A binder for this site on a DUF4286 family protein from Chloroflexota faces a mixed chemical problem. Greasy methionines and leucines lie among arginines and aspartates, spread over helix, strand and loop, and one surface has to suit them all. Our candidate is a 121-residue nanobody. Every structure and binding effect here is a computational prediction, not a measurement.

The target: MSNAVLLVYTNCPAEREAEFNRWYDEVHIPDLLREVPGIEAARRYRLSGPAPAMQLRDGSSAVAQYLAVYEITTDDTRGFMRRITEVSQDLGRRGRMFDGLQLVAAVTYTALGERQTAPA

The starting nanobody: QVQLQESGGGLVQAGGSLRLSCAASRSDFFPLSSNWYRQPPGMQRELVATIWMFGLIEYADSVKGRFTISRDRARNTVYLQMNSLKPEDTGVYYCNAYVFDLDVGEFLSYWGQGTQVTVSS

In silico complex, binder last:
């Protein structure tokens, strides 16, 4: 088992931003924390300044306004991605997903070492 | 690996309609987005329509109100209904899907081979 992070970059229609954020914080993150083994914690972030567009593998690009960071423990990041994908599909069938979600990109990184913290 | 196959192109008179289909070769295919692009003669490929994973739909301004993208998950097929066609809609239409490919373990973009649409005046 190793520590990793999943970074999920998203957008939504501008006129539905409040609905998107409420759903994400109040429905989606709790659902994932409950239903996806290995997620230890989650926090969401809004883009706070200029950022380069993210290049997709087809050569197109997008700028994501929102980032969800999931702290995870897994011995298989591919297996983790399979499970979260399957859970998300099931949540969709149960009517629990926001239909305005634009999932721009998702990526995992594995930890290189222990978490370092500032001196008290 | 996923293969995408377009069909439904052809020759049609201005004002007519066509329905394009894009079938995926696998049943466990769950794209983050499915897209239609077109390449007019002598021009760059351009995005026409997108359907996002959970149902958000977006269109290029030039086709809004005339084209409709839809999806049948049971058939692993995405459609483009094209109504009120104009000569400027002439081009090769490509389907595209952006997906987390569970076999490869990567986010990948898959493209069809394209289908010709010709709108005569």
């Amino acid at each position: 088992m190793s520590n990793a992070v999943l970074l999920v970059y998203t957008n939504c229609p501008a006129e539905r931003e409040a609905e998107f954020n409420r759903w994400y914080d109040e429905v989606h993150i709790p659902d994932l924390l409950r239903e996806v083994p290995g997620i230890e914690a989650a926090r969401r972030y809004r883009l706070s300044g200029p950022a380069p567009a993210m290049q997709l593998r087809d050569g197109s690009s997008a700028v994501a306004q929102y980032l969800a960071v999931y702290e995870i423990t897994t011995d298989d990041t591919r297996g983790f991605m399979r499970r979260i994908t399957e859970v998300s599909q099931d949540l969709g069938r149960r009517g629990r997903m926001f239909d305005g979600l634009q999932l721009v990109a998702a990526v995992t990184y594995t930890a290189l070492g222990e978490r370092q913290t500032a001196p008290a | 690996q996923v293969q995408l196959q377009e069909s439904g192109g052809g020759l049609v008179q201005a004002g007519g309609s066509l329905r394009l289909s894009c079938a995926a070769s696998r049943s466990d295919f769950f794209p983050l987005s499915s897209n239609w692009y077109r390449q007019p003669p002598g021009m760059q490929r351009e995005l026409v329509a997108t359907i996002w994973m959970f149902g958000l739909i977006e269109y290029a301004d030039s086709v809004k109100g005339r084209f409709t993208i839809s999806r049948d998950r049971a058939r692993n097929t995405v459609y483009l209904q094209m109504n009120s066609l104009k000569p400027e809609d002439t081009g090769v239409y490509y389907c595209n899907a952006y997906v987390f490919d569970l076999d490869v373990g990567e986010f990948l973009s898959y493209w069809g081979q394209g289908t010709q649409v010709t709108v005569s005046s």

Numbering runs sequentially along each chain, with no antibody scheme. Substitutions are always in the binder, and each variant is built on and compared with the best design so far, the incumbent.

What do L32I and G105V do to predicted binding? Improvement. In CDR1, isoleucine settles against target L103, which leucine only grazed. In CDR3, valine rests against target R78 and adds a backbone hydrogen bond to it. Either snugger fit could be responsible, and both carry forward.

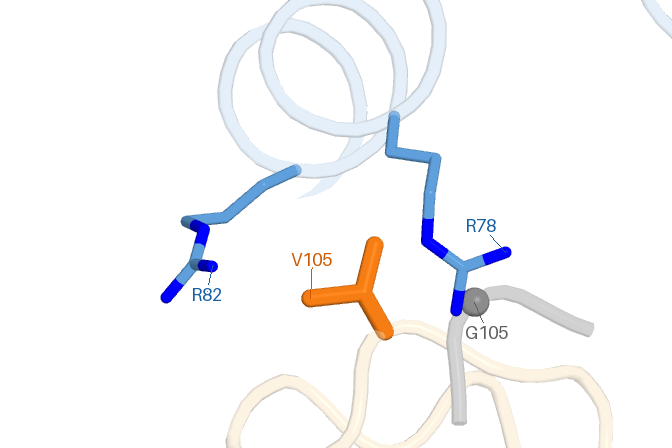
G105V beside target R78 and R82, with the old side chain gray, the new one orange and target residues blue. Throughout, dashed lines are the polar contacts of just the one model drawn; the description keeps to bonds found in a majority of the models.

Do L56N and F107E make the nanobody bind better? No, predicted binding is far worse. L56 in CDR2 lay against target P13, G100 and Q102, and F107 in CDR3 against target M81 and A106. Polar replacements probably suit those patches poorly, though no reliable pose emerges to inspect.

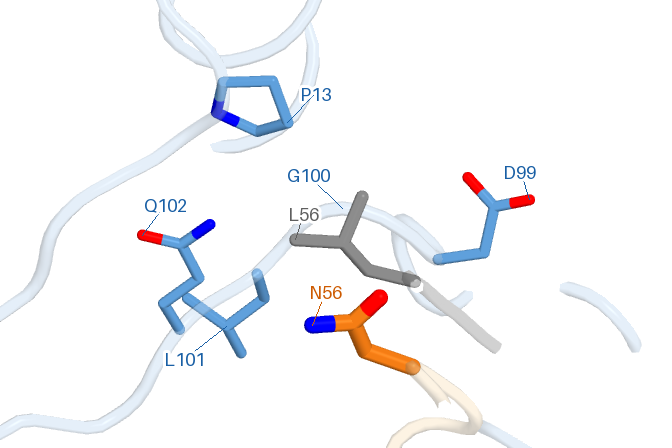
L56N with target P13 and D99 through Q102.

Is the target held more firmly with Y98G, V104L, E106M and L108I? No, far less firmly, the prediction says. CDR3 positions 98, 104 and 106 all disengage, giving up contact with target R57 and both a salt bridge and backbone hydrogen bonding to target R78. The loop appears to lose its grip on these arginines.

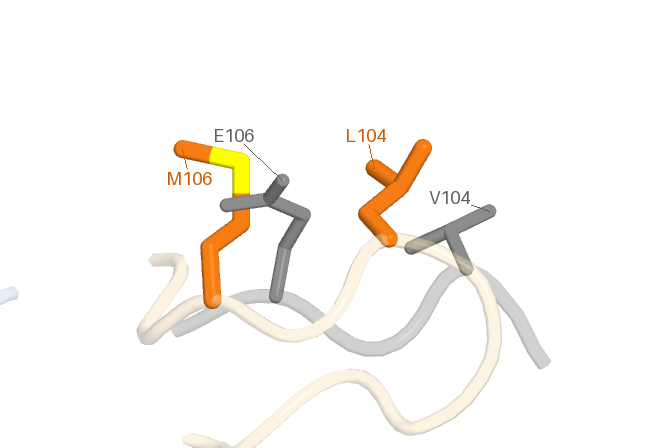
V104L and E106M, with the old binder laid onto the new pose and no target residue close enough to draw.

Are W52Y and F107I deleterious? Yes, severely so in the model. Tyrosine in CDR2 keeps target Q102 but loses L103. Isoleucine moves onto that leucine, abandoning target M81, A106 and a backbone hydrogen bond to R57. Being hydrophobic may not be enough at binder position 107.

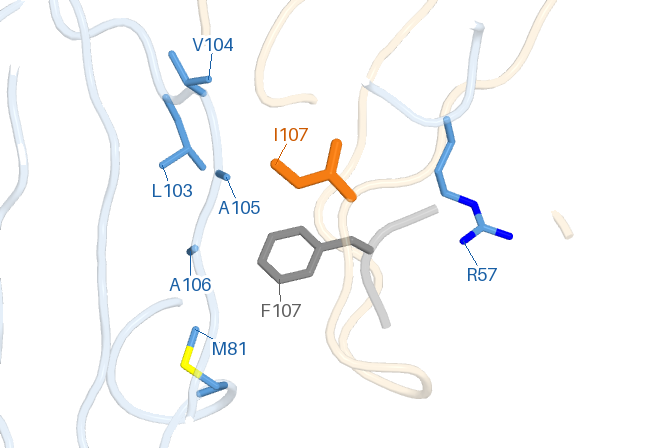
F107I with target R57, M81, L103 and A106.

Tighter, looser or the same with F100L and F107K? Much looser, as computed. CDR3's residue 100 leaves target M81 and T85 for A106, the lysine finds no steady partner, and the pose shifts. A new salt bridge from binder D103 to target R78 apparently cannot replace the rings around the methionine.

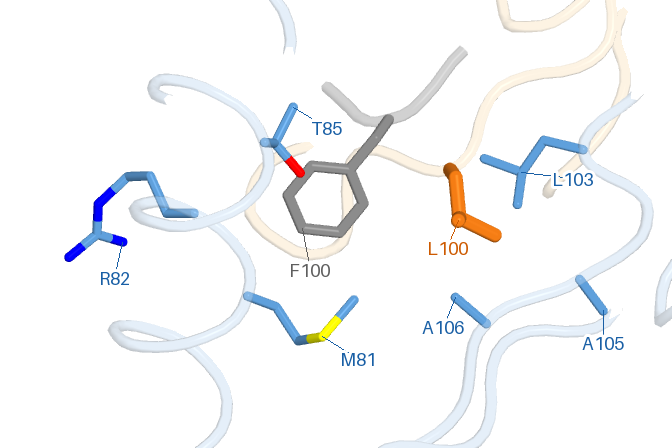
F100L with target M81, T85 and A106.

Would W52Y, M53A, L56G and Y98R mature affinity? No, predicted affinity stays about flat, and the incumbent stands. Glycine sheds leucine's side-chain contacts but keeps the backbone hydrogen bond to target D99. Arginine gains a salt bridge to target D58 and a hydrogen bond to the backbone of target V104. Gains and losses may cancel.

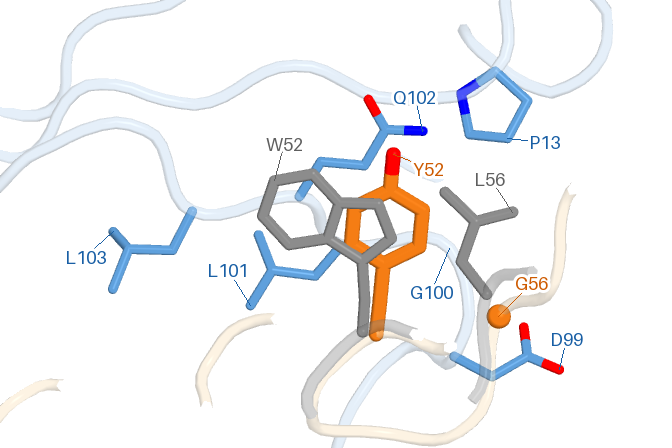
L56G and W52Y with target P13 and D99 through L103.

Which word sums up the expected binding effect of W52Y with L56Y? Decline. Y56 keeps leucine's contacts, but Y52 loses target L103, and binder E58 loses its hydrogen bond to target Q102. The paired tyrosines may fit less well around that glutamine.

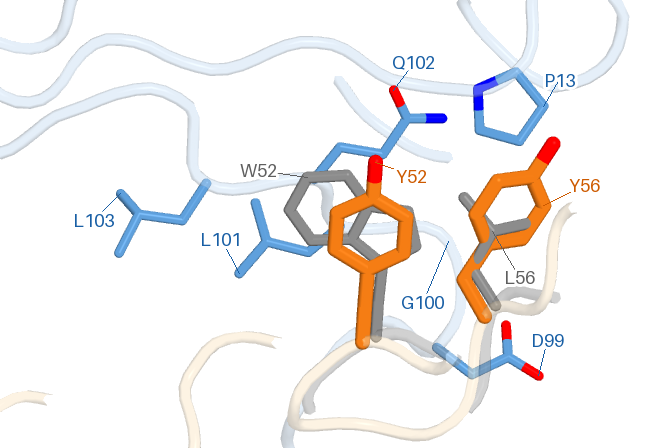
L56Y and W52Y with target P13 and D99 through L103.

Does binding go up with N35S, F100L, L102M and S109D? No, it is predicted to fall. L100 loses target M81, and CDR3 loses backbone hydrogen bonds to target R82, R78 and R57. That seems to outweigh the new salt bridge from D109 to target R57. Binder residue 35 has no steady contact either way.

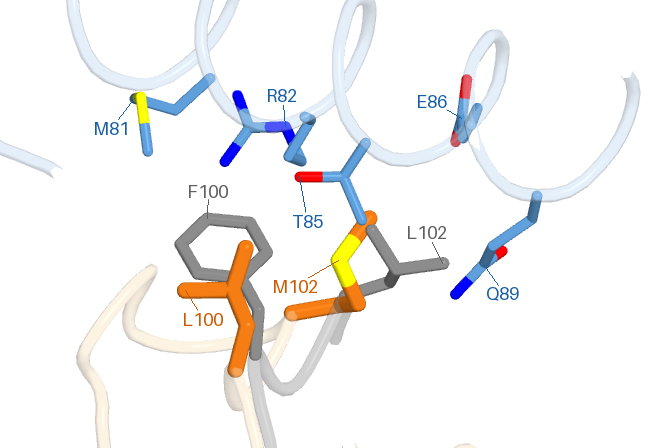
L102M and F100L with target M81, R82, T85 and E86.

Do F30L, F54P, V104P and F107L give a firmer hold? No, the modelled hold is far weaker. Gone are the rings that met target Q89 (from F30), G92, M97 and L101 (from F54), and M81 and A106 (from F107). Prolines could also distort the loops, but without a trustworthy pose the cause stays open.

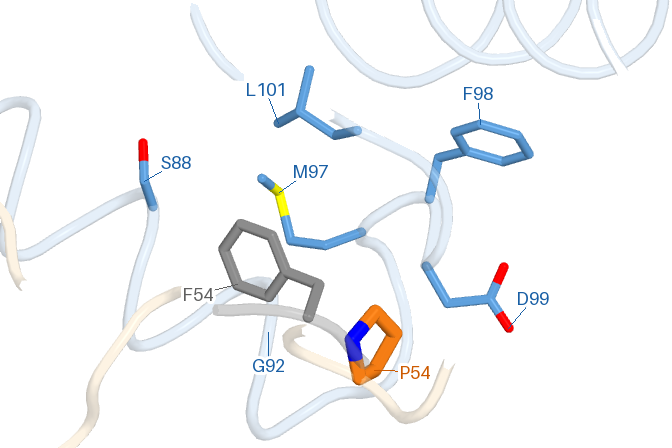
F54P with target G92, M97 and L101.

Is binding harmed by W52Y, V104E, V105E and F107K? Yes, the predicted harm is large. The glutamates might look like partners for target R78, yet both positions lose their backbone hydrogen bonds to it. K107 makes no lasting contact, and the pose shifts. Opposite charges help only when geometry brings them together.

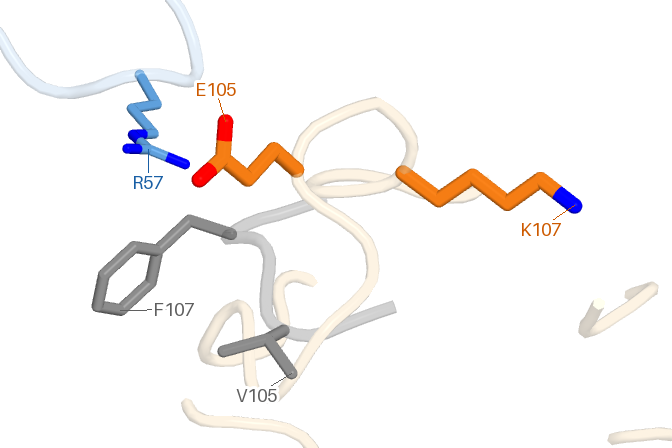
F107K and V105E with target R57, the old binder laid onto the new pose.

What is the verdict on F30M, P31A, S33D and Y98R? Tighter, by prediction, and all four carry forward. Arginine trades tyrosine's contact with target R57 for hydrogen bonds to the backbone of target L103 and V104, plausibly because its long side chain brings donors to that strand's carbonyls. M30 touches target T85 as well as Q89, while A31 and D33 make no steady contact. No single substitution can claim the credit.

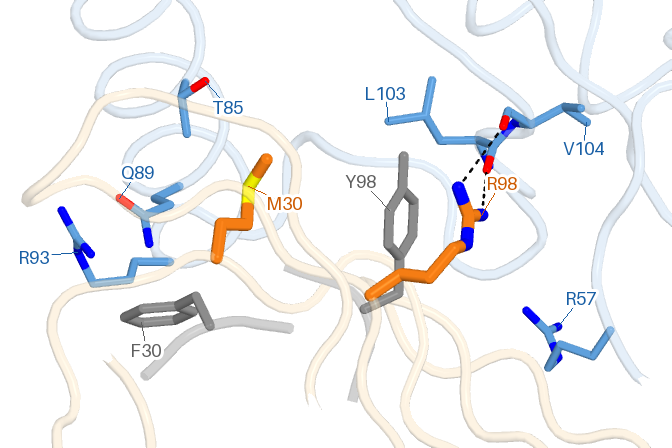
Y98R and F30M with target R57, T85, Q89, L103 and V104.

Do M30F and W52Y count as affinity maturation? No, computed affinity hardly moves, so the incumbent stays. Phenylalanine reaches target T85 and Q89 just as methionine does, and tyrosine keeps target Q102 while losing L103. This suggests that W52Y was not the main problem in earlier variants.

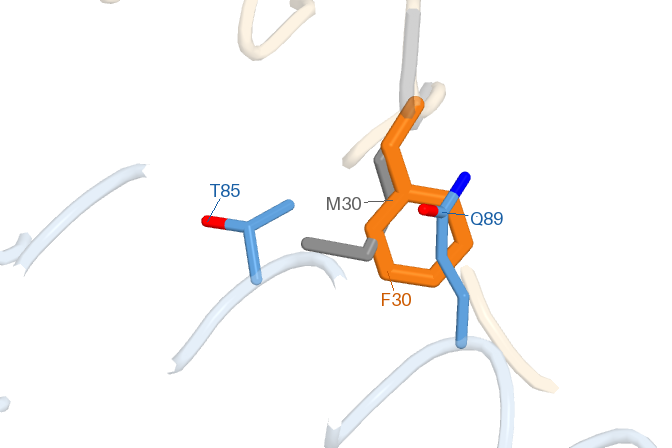
M30F with target T85 and Q89.

What verdict describes the predicted effect of D28N and M53A? Improvement, and both join the incumbent. Residue 28 in CDR1 has no steady target contact before or after, and alanine in CDR2 merely removes a faint brush with target L101 and L103. The contacts do not explain this gain.

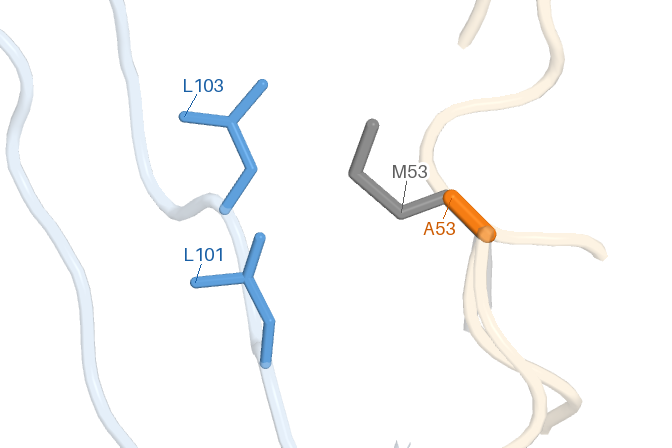
M53A with target L101 and L103.

Does the nanobody bind better with V104P and F107N? No, it is expected to bind far worse. Asparagine preserves the backbone hydrogen bond to target R57 but lets go of M81 and A106, and proline loses the backbone bond to target R78. Both lost nonpolar contact and a constrained loop could contribute.

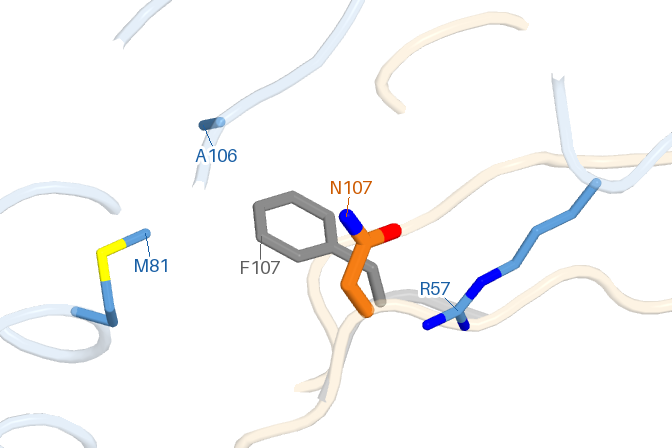
F107N with target R57, M81 and A106.

Do F29N and G55K leave the target more firmly bound? No, much less firmly in the model. N29 in CDR1 gains a backbone hydrogen bond to target Q89, and K55 in CDR2 only skims target D99. The damage may be indirect: binder F54 loses target G92, while binder V105 and E106 lose their bonds to target R78.

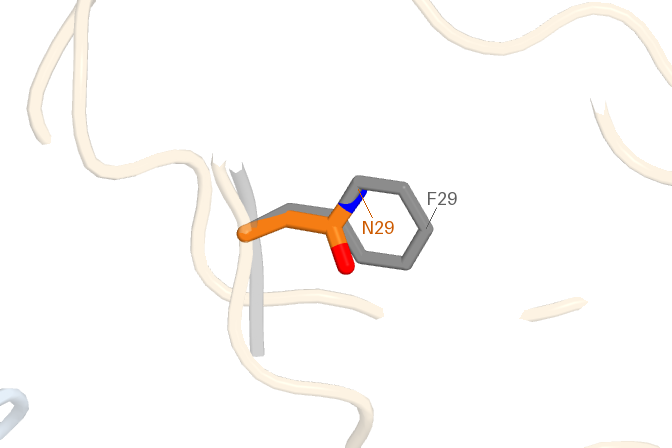
F29N, with no target residue close enough to draw.

Are F100N and S109N detrimental? Yes, predicted binding weakens. N100 hydrogen-bonds to target T85 but gives up M81, while N109 touches target R57 as well as D58. Bonds from binder V105 and E106 to target R78 also vanish. The new polar contact seems a poor trade.

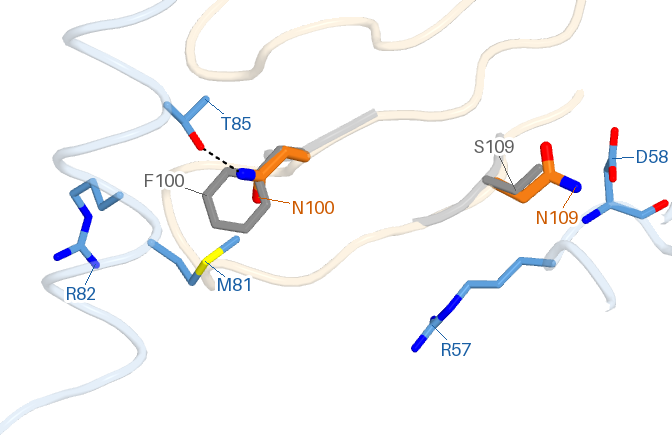
F100N and S109N with target R57, D58, M81 and T85.

Is binding tighter, looser or unchanged with L56Q and F100W? Far looser, by computation. Glutamine gains a hydrogen bond to target R16 but loses Q102. Tryptophan keeps target M81 and swaps T85 for A106, while binder F107 loses M81 and bonds to target R78 break. The larger ring may crowd its neighbor out.

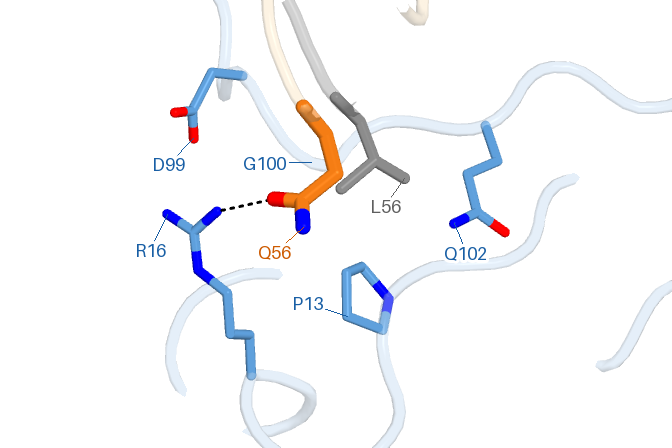
L56Q with target P13, R16, D99, G100 and Q102.

Would L56M and F100I be affinity-maturing? No, they erode predicted affinity. Methionine reproduces leucine's contacts, although binder E58 loses its hydrogen bond to target Q102. Isoleucine keeps only target T85, and binder F107 also slips off target M81, suggesting that the two phenylalanines work as a pair.

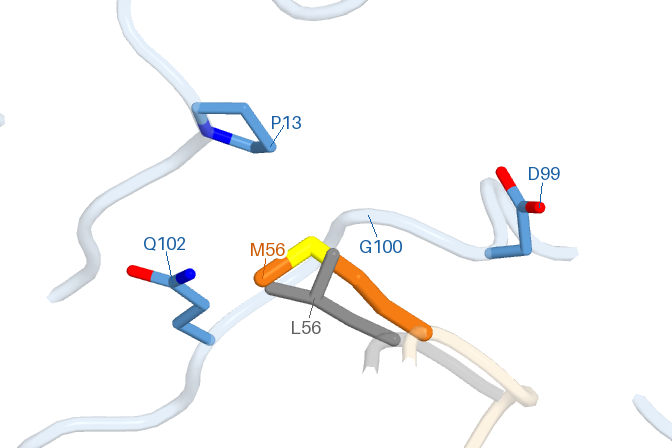
L56M with target P13, D99, G100 and Q102.

The best design overall carries D28N, F30M, P31A, L32I, S33D, M53A, Y98R and G105V. It is predicted to bind far better than the start, with a confidently modelled interface.

Its sequence: QVQLQESGGGLVQAGGSLRLSCAASRSNFMAIDSNWYRQPPGMQRELVATIWAFGLIEYADSVKGRFTISRDRARNTVYLQMNSLKPEDTGVYYCNARVFDLDVVEFLSYWGQGTQVTVSS

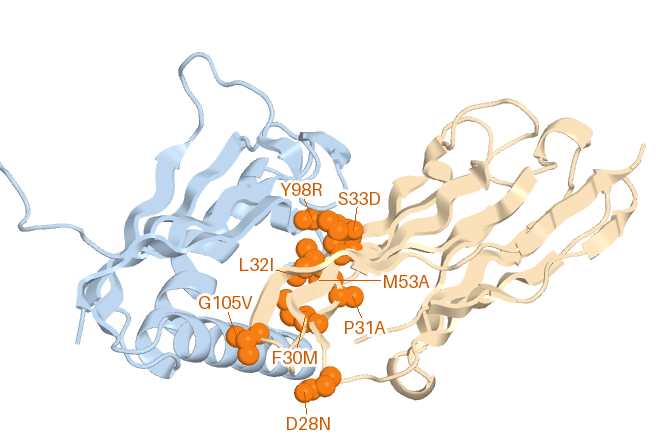
The whole final complex, with the target pale blue, the binder pale orange and side chains that differ from the start as orange spheres.

So what does this target want? The predictions favor phenylalanines at binder positions 100 and 107, both against target M81. Every variant replacing either fares worse, though always with other substitutions aboard. Around them, the favored CDR3 offers backbone hydrogen bonds to target R57, R78 and R82, a valine at 105, a glutamate at 106 for salt bridges, and an arginine at 98 to reach the target's strand backbone.

In the other loops, the favored binder sets nonpolar I32 against target L103, aromatic F54 against target M97 and L101, and L56 against target P13, with its backbone bonded to target D99. Position 30 appears to accept methionine or phenylalanine, and 52 tryptophan or tyrosine. The predictions argue against disturbing the CDR3 backbone beside target R78, assuming that lightly touching positions are free to change, and giving up aromatic contact for a new hydrogen bond or salt bridge.